# Designing an Antibody Against a DUF3168 Protein

The target is a DUF3168 domain-containing protein from Paracoccaceae, possibly just one domain of it. Its binding site combines helical surfaces with neighboring loops and a short stretch of strand.

Target sequence: MTPSGIQNAIGQHLLAAFPRIVWPNRTTPLPARPYLVMQNAARSDTDRALAGGKGYSEGRQIVVVVADLNAFATSADDLAATIRARFPRALRLGRLTIVRSQVLPGYTTDTDYRVPVSIDWIAV

Starting antibody Fv: VH: QVQLQESGPGLVKPSETLSLTCTVSGYSISSGLVWGWIRQPPGKGLEWIGSIYKFVGAYYNPSLKTRVTISVDTSKNQFSLKLSSVTAADTAVYYCARGLTPTPPPPGEDDEDFYIWGQGTMVTVSS VL: QSALTQPPSASGSPGQSVTISCTGTSSDIGDTDLVSWYQQHPGKAPKLMIYEVSNRLSGVPDRFSGSKSGNTASLTVSGLQAEDEADYYCSSLTFNGRLVFGGGTKLTVL

Residues are numbered sequentially along each chain. All structures and binding effects here are computed rather than measured, and may be mistaken. Each step makes replacements in the reference, the best design so far, and is compared with it.

## Step 1

What happens with heavy-chain L33D + light-chain T32R, each in its chain's CDR1?

Prediction: Affinity falls sharply in the model. Heavy-chain L33 rests against target A17 and T82, while light-chain T32 only grazes target Q12. The variant cannot be placed reliably. Burying a carboxylate where leucine sat may be costly, though either replacement could be responsible.

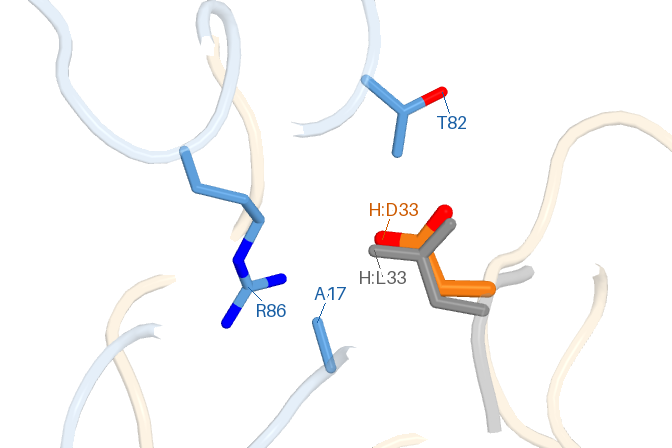
Heavy-chain L33D near target A17, T82 and R86, with the old side chain gray, the new one orange and target residues blue. Each close-up shows one of several predicted models, with close polar atoms joined by dashes; only those that persist from model to model count as bonds in the text.

## Step 2

How about heavy-chain F55D in CDR-H2 + light-chain L93N + F95W in CDR-L3?

Prediction: The design is much less likely to bind, by the model. Heavy-chain F55 lies against target F18, D78, L79 and T82. Light-chain L93 meets target L15, and light-chain F95 meets target Q12 and W23. No dependable pose remains. Lost nonpolar contact, repulsion from D78 and crowding by tryptophan are all plausible causes.

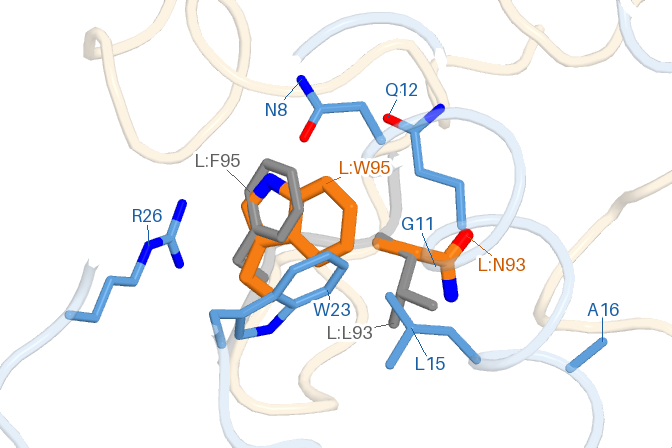
Light-chain L93N + F95W near target Q12, L15 and W23.

## Step 3

What follows from heavy-chain S31D in CDR-H1 + P104A in CDR-H3?

Prediction: Modelled affinity holds about level, so the reference stays. Position 31 makes no lasting contact with either side chain. Alanine gives up proline's contact with target L91 and only brushes target H13 and R86, suggesting that contact is dispensable here.

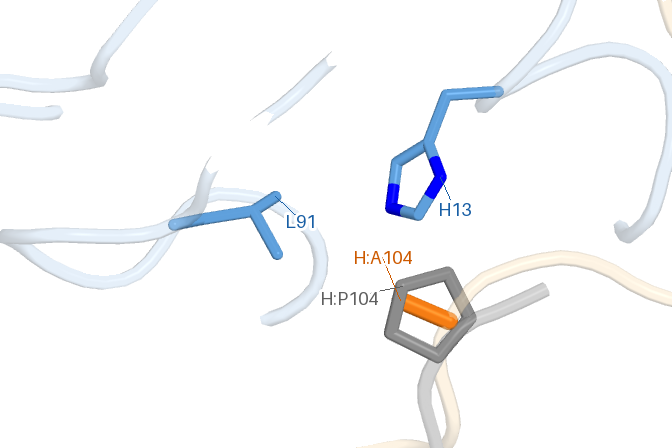
Heavy-chain P104A near target H13 and L91.

## Step 4

What does heavy-chain Y53S do in CDR-H2?

Prediction: Predicted affinity drops steeply. Tyrosine covers target A17 and P19, and with serine the model finds no convincing complex. Aromatic rings fit well against proline, and serine probably leaves this nonpolar patch unfilled.

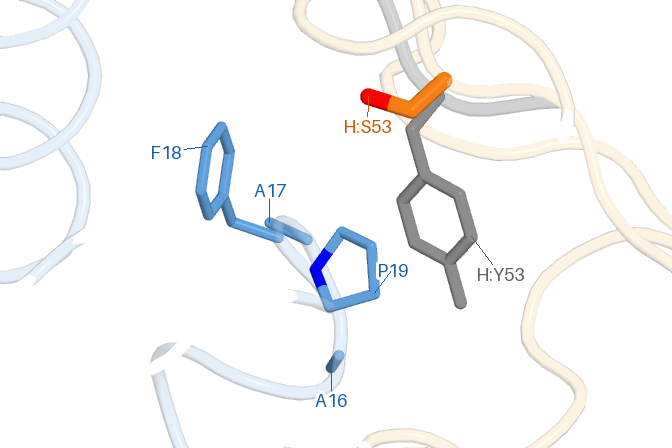
Heavy-chain Y53S near target A17, F18 and P19.

## Step 5

How does heavy-chain Y59W in CDR-H2 + T101Y in CDR-H3 fare?

Prediction: Binding becomes less likely, by the model. Tryptophan lies against target P19 and R20 but loses tyrosine's hydrogen bond to R20. Position 101 still meets target A16, while heavy-chain P107 leaves target P88. The missing bond may matter, but the replacements cannot be separated here.

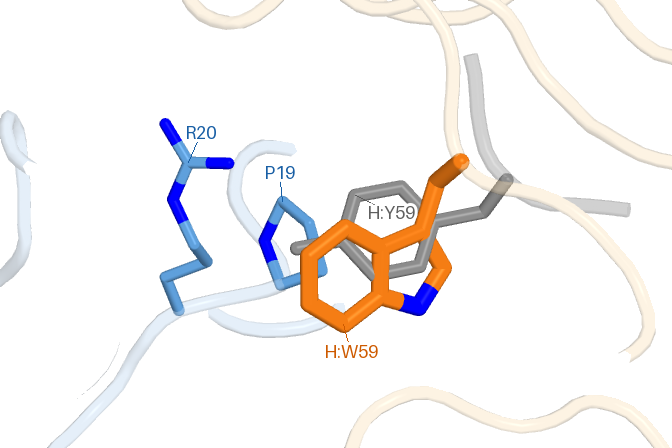
Heavy-chain Y59W beside target P19 and R20.

## Step 6

What about heavy-chain P107E in CDR-H3 + light-chain D31E in CDR-L1 + F95L in CDR-L3?

Prediction: Predicted affinity rises, and this becomes the reference. Light-chain D31 only skims target Q12, whereas the longer glutamate forms a salt bridge with target R26. Light-chain L95 preserves the contacts with target Q12 and W23, and heavy-chain position 107 loosens from target P88. The salt bridge is an appealing explanation, though it is not tested alone.

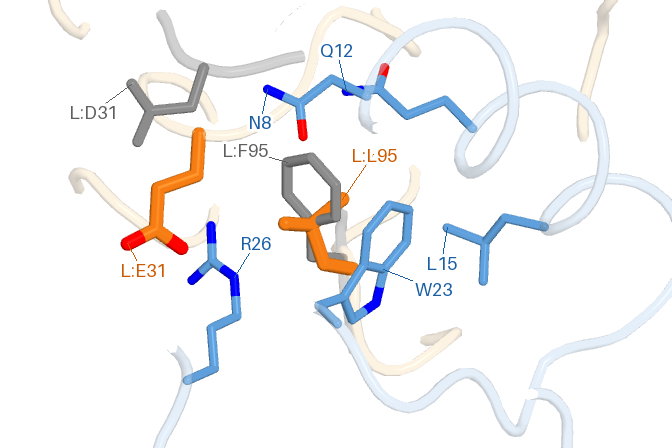
Light-chain D31E + F95L near target Q12, W23 and R26.

## Step 7

What comes of heavy-chain E107Y in CDR-H3?

Prediction: Computed affinity is essentially unchanged, and E107 stays. Glutamate just reaches target P88, while tyrosine has no persistent partner. Nearby loop residues shed contacts with target H13 and A16 at little apparent cost. The charge at 107 seems unnecessary.

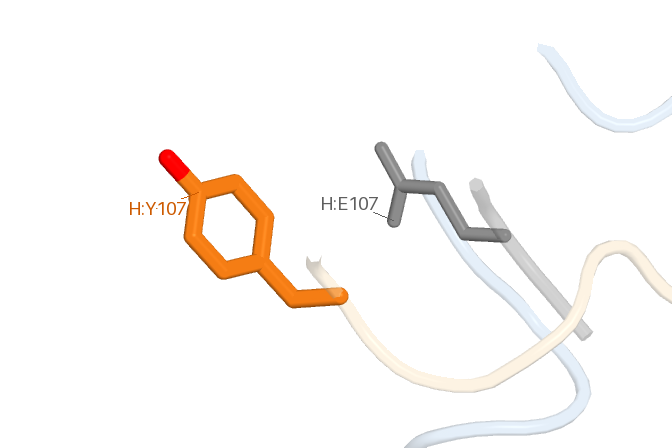
Heavy-chain E107Y, with the old binder overlaid on the new pose and no target residue close enough to draw.

## Step 8

Further along CDR-H3, what does heavy-chain E109Y + F114N do?

Prediction: This design is more likely to bind, by the model, and takes over as the reference. Neither position contacts the target consistently, before or after. Elsewhere, heavy-chain L33, P104 and P106 gain contacts with target R86, L93 and P88, respectively. Heavy-chain T101 loses a hydrogen bond to the target A16 backbone, and P104 leaves target H13. The pair may act indirectly by reshaping the loop.

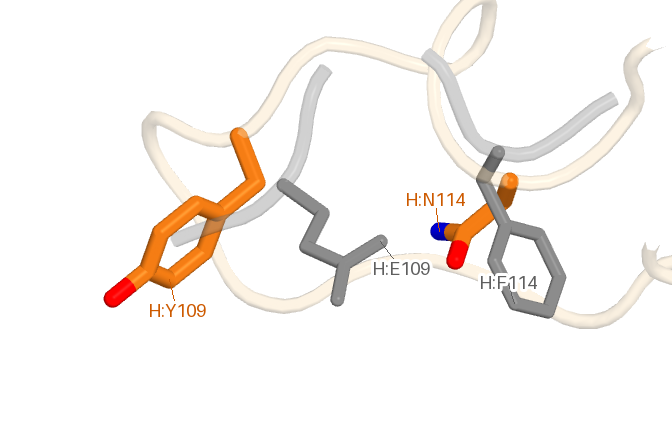
Heavy-chain E109Y + F114N, with the old binder overlaid on the new pose and no target residue close enough to draw.

## Step 9

Back in CDR-H2, how does heavy-chain Y59S compare?

Prediction: Predicted affinity falls. Tyrosine's contact with target P19 and hydrogen bond to target R20 both disappear, as does the bond from light-chain D33 to target N8. Serine has a hydroxyl too, but apparently lacks the reach to use it.

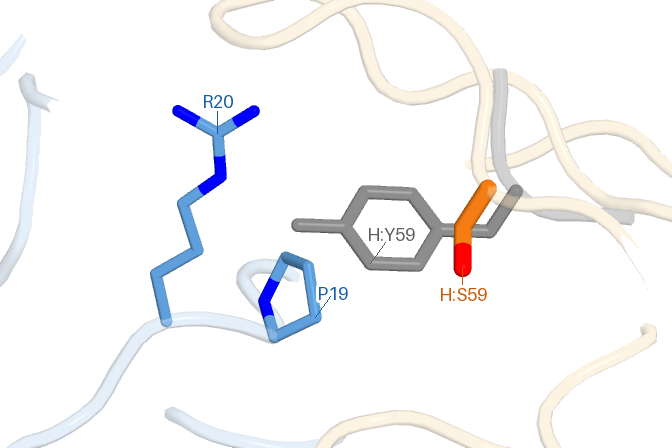
Heavy-chain Y59S near target P19 and R20.

## Step 10

And heavy-chain V34L in CDR-H1 + Y59N in CDR-H2?

Prediction: The model makes binding far less likely. Valine sits against target A17, but leucine merely brushes target A16. Asparagine scarcely reaches target P19 and makes no bond to R20. Contacts with target P88 and N8 also go. Shortening position 59 probably contributes, and the larger leucine may add to the loss.

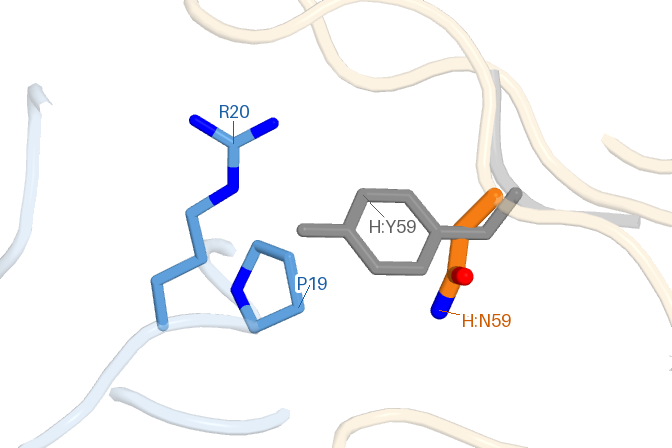
Heavy-chain Y59N near target P19 and R20.

## Step 11

What is the effect of heavy-chain L33N in CDR-H1?

Prediction: There is a large fall in predicted affinity. Leucine nestles against target A17, T82 and R86, whereas asparagine only skims A17 and T82. CDR-H3 slips from target P88 and L93, and the salt bridge to target R26 breaks. Since the side chains are similar in size, this position likely needs nonpolar character, consistent with step 1.

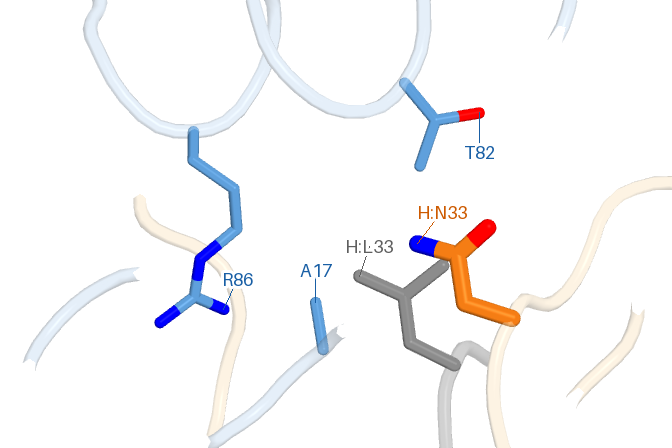
Heavy-chain L33N near target A17, T82 and R86.

## Step 12

What happens with heavy-chain Y59R in CDR-H2 + light-chain E31R + T32Y in CDR-L1?

Prediction: Computed affinity falls a long way. Heavy-chain R59 puts positive charge beside target R20, where tyrosine made a hydrogen bond. Light-chain R31 does likewise beside target R26, replacing the salt bridge. Light-chain Y32 gains contact with target L15, but CDR-H2 loses touch with target F18 and P34. Repulsion is a likely cause, though no single replacement can be blamed.

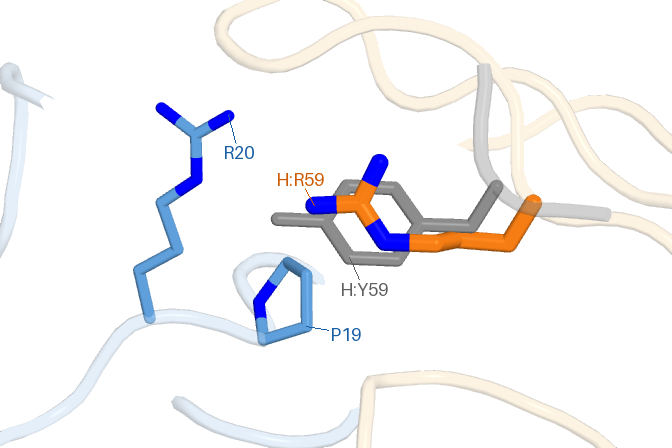
Heavy-chain Y59R beside target P19 and R20.

## Step 13

How does heavy-chain T101H fare in CDR-H3?

Prediction: The variant is less likely to bind, by the model. Threonine fits against target A16, which histidine hardly meets. Around target Q12, light-chain D33 loses its close fit and light-chain L34 gains a backbone hydrogen bond. Compact threonine may suit this spot better, although tyrosine's retained contact in step 5 shows that a ring can fit.

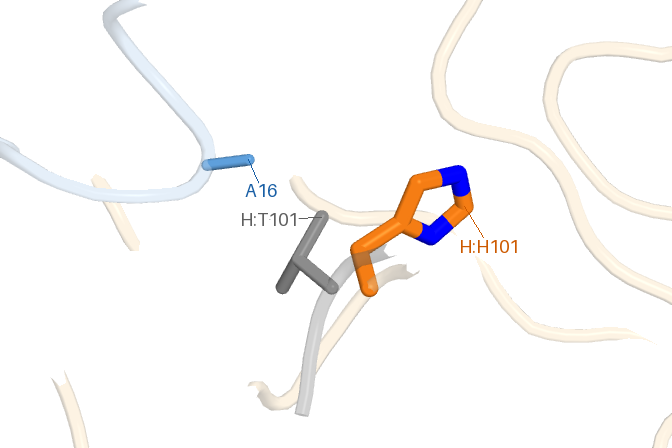
Heavy-chain T101H near target A16.

## Step 14

What about light-chain D33S in CDR-L1 + G97L in CDR-L3?

Prediction: Modelled affinity declines. Serine trades aspartate's hydrogen bond to target N8 for bonds to target Q12. Leucine lies against target L15 and P19, where glycine barely reached P19. CDR-H3 gains contacts, but heavy-chain L33, Y53 and V56 lose target R86, F18 and P34, respectively. The new contacts may come at the expense of the existing fit.

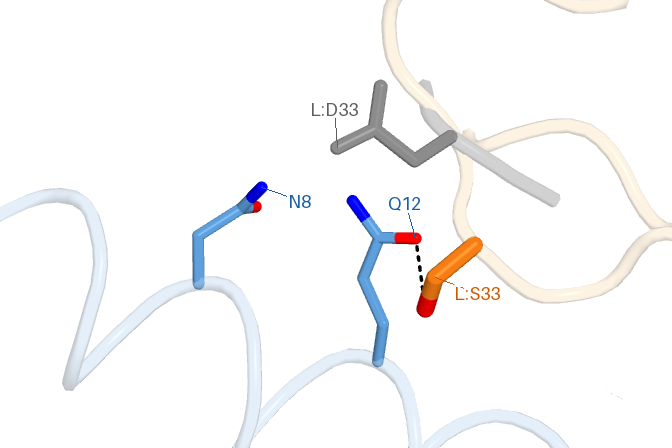
Light-chain D33S near target N8 and Q12.

## Step 15

What does light-chain D33N do alone in CDR-L1?

Prediction: Predicted affinity falls. The residue still rests on target Q12 and adds a backbone hydrogen bond to it, but the bond to target N8 disappears. With shape nearly unchanged, aspartate's charge or hydrogen-bond accepting ability may be what counts.

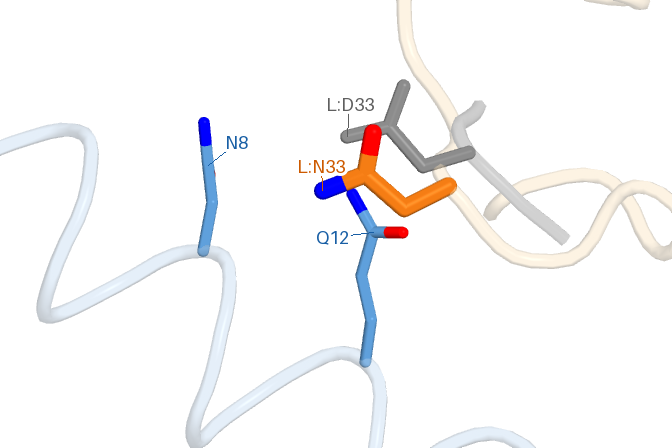
Light-chain D33N near target N8 and Q12.

## Step 16

How does heavy-chain Y59W in CDR-H2 behave by itself?

Prediction: Binding is much less likely, by the model. Tryptophan again lies against target P19 and R20 without the hydrogen bond. Heavy-chain T101 regains its bond to the target A16 backbone, but contacts with target R86, P34 and N8 vanish. Together, the variants at 59 suggest a need for both tyrosine's ring and its well-placed hydroxyl.

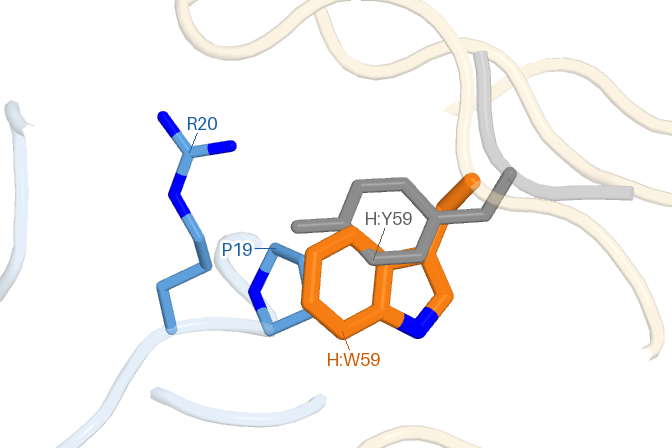
Heavy-chain Y59W beside target P19 and R20.

## Step 17

What follows from heavy-chain P105S in CDR-H3?

Prediction: Predicted affinity rises, making this the reference. Proline and serine alike only graze target L91, while light-chain L93 gains contact with target A16. Serine may let the proline-rich loop relax, but the contacts do not clearly explain the gain.

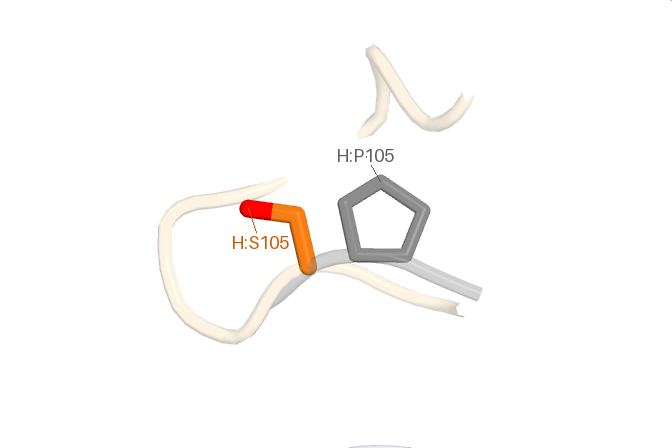
Heavy-chain P105S, with no target residue close enough to draw.

## The resulting design

The best design is that of step 17, carrying heavy-chain P105S + P107E + E109Y + F114N and light-chain D31E + F95L. By the model, it is far more likely to bind than the starting antibody, and its interface is predicted with confidence.

Final sequence: VH: QVQLQESGPGLVKPSETLSLTCTVSGYSISSGLVWGWIRQPPGKGLEWIGSIYKFVGAYYNPSLKTRVTISVDTSKNQFSLKLSSVTAADTAVYYCARGLTPTPSPEGYDDEDNYIWGQGTMVTVSS VL: QSALTQPPSASGSPGQSVTISCTGTSSDIGETDLVSWYQQHPGKAPKLMIYEVSNRLSGVPDRFSGSKSGNTASLTVSGLQAEDEADYYCSSLTLNGRLVFGGGTKLTVL

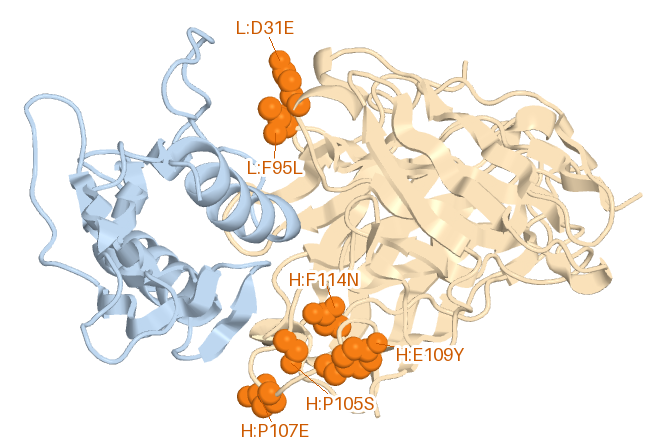
The whole final complex, with the target pale blue, the binder pale orange and side chains that differ from the start as orange spheres.

## What does this target want from a binder?

The predictions favor a largely nonpolar heavy-chain core: leucine at 33 against target A17, T82 and R86, and tyrosine at 53 over target A17, F18 and P19. Heavy-chain F55 and V56 extend this surface, though neither is tested alone. Tyrosine is preferred at heavy-chain 59, bonding to target R20, and threonine at 101, against target A16.

On the light chain, they favor acidic residues in CDR-L1: glutamate at 31 facing target R26, and aspartate at 33 beside target Q12. Light-chain leucines at 34, 93 and 95 together cover target Q12, L15, A16 and W23.

They argue against polar replacements at heavy-chain 33, shrinking heavy-chain 53, replacing heavy-chain Y59, and placing positive charge near target R20 or R26. The most promising room for change lies in CDR-H3 beyond position 103, where replacements with little direct contact may help the rest of the interface settle.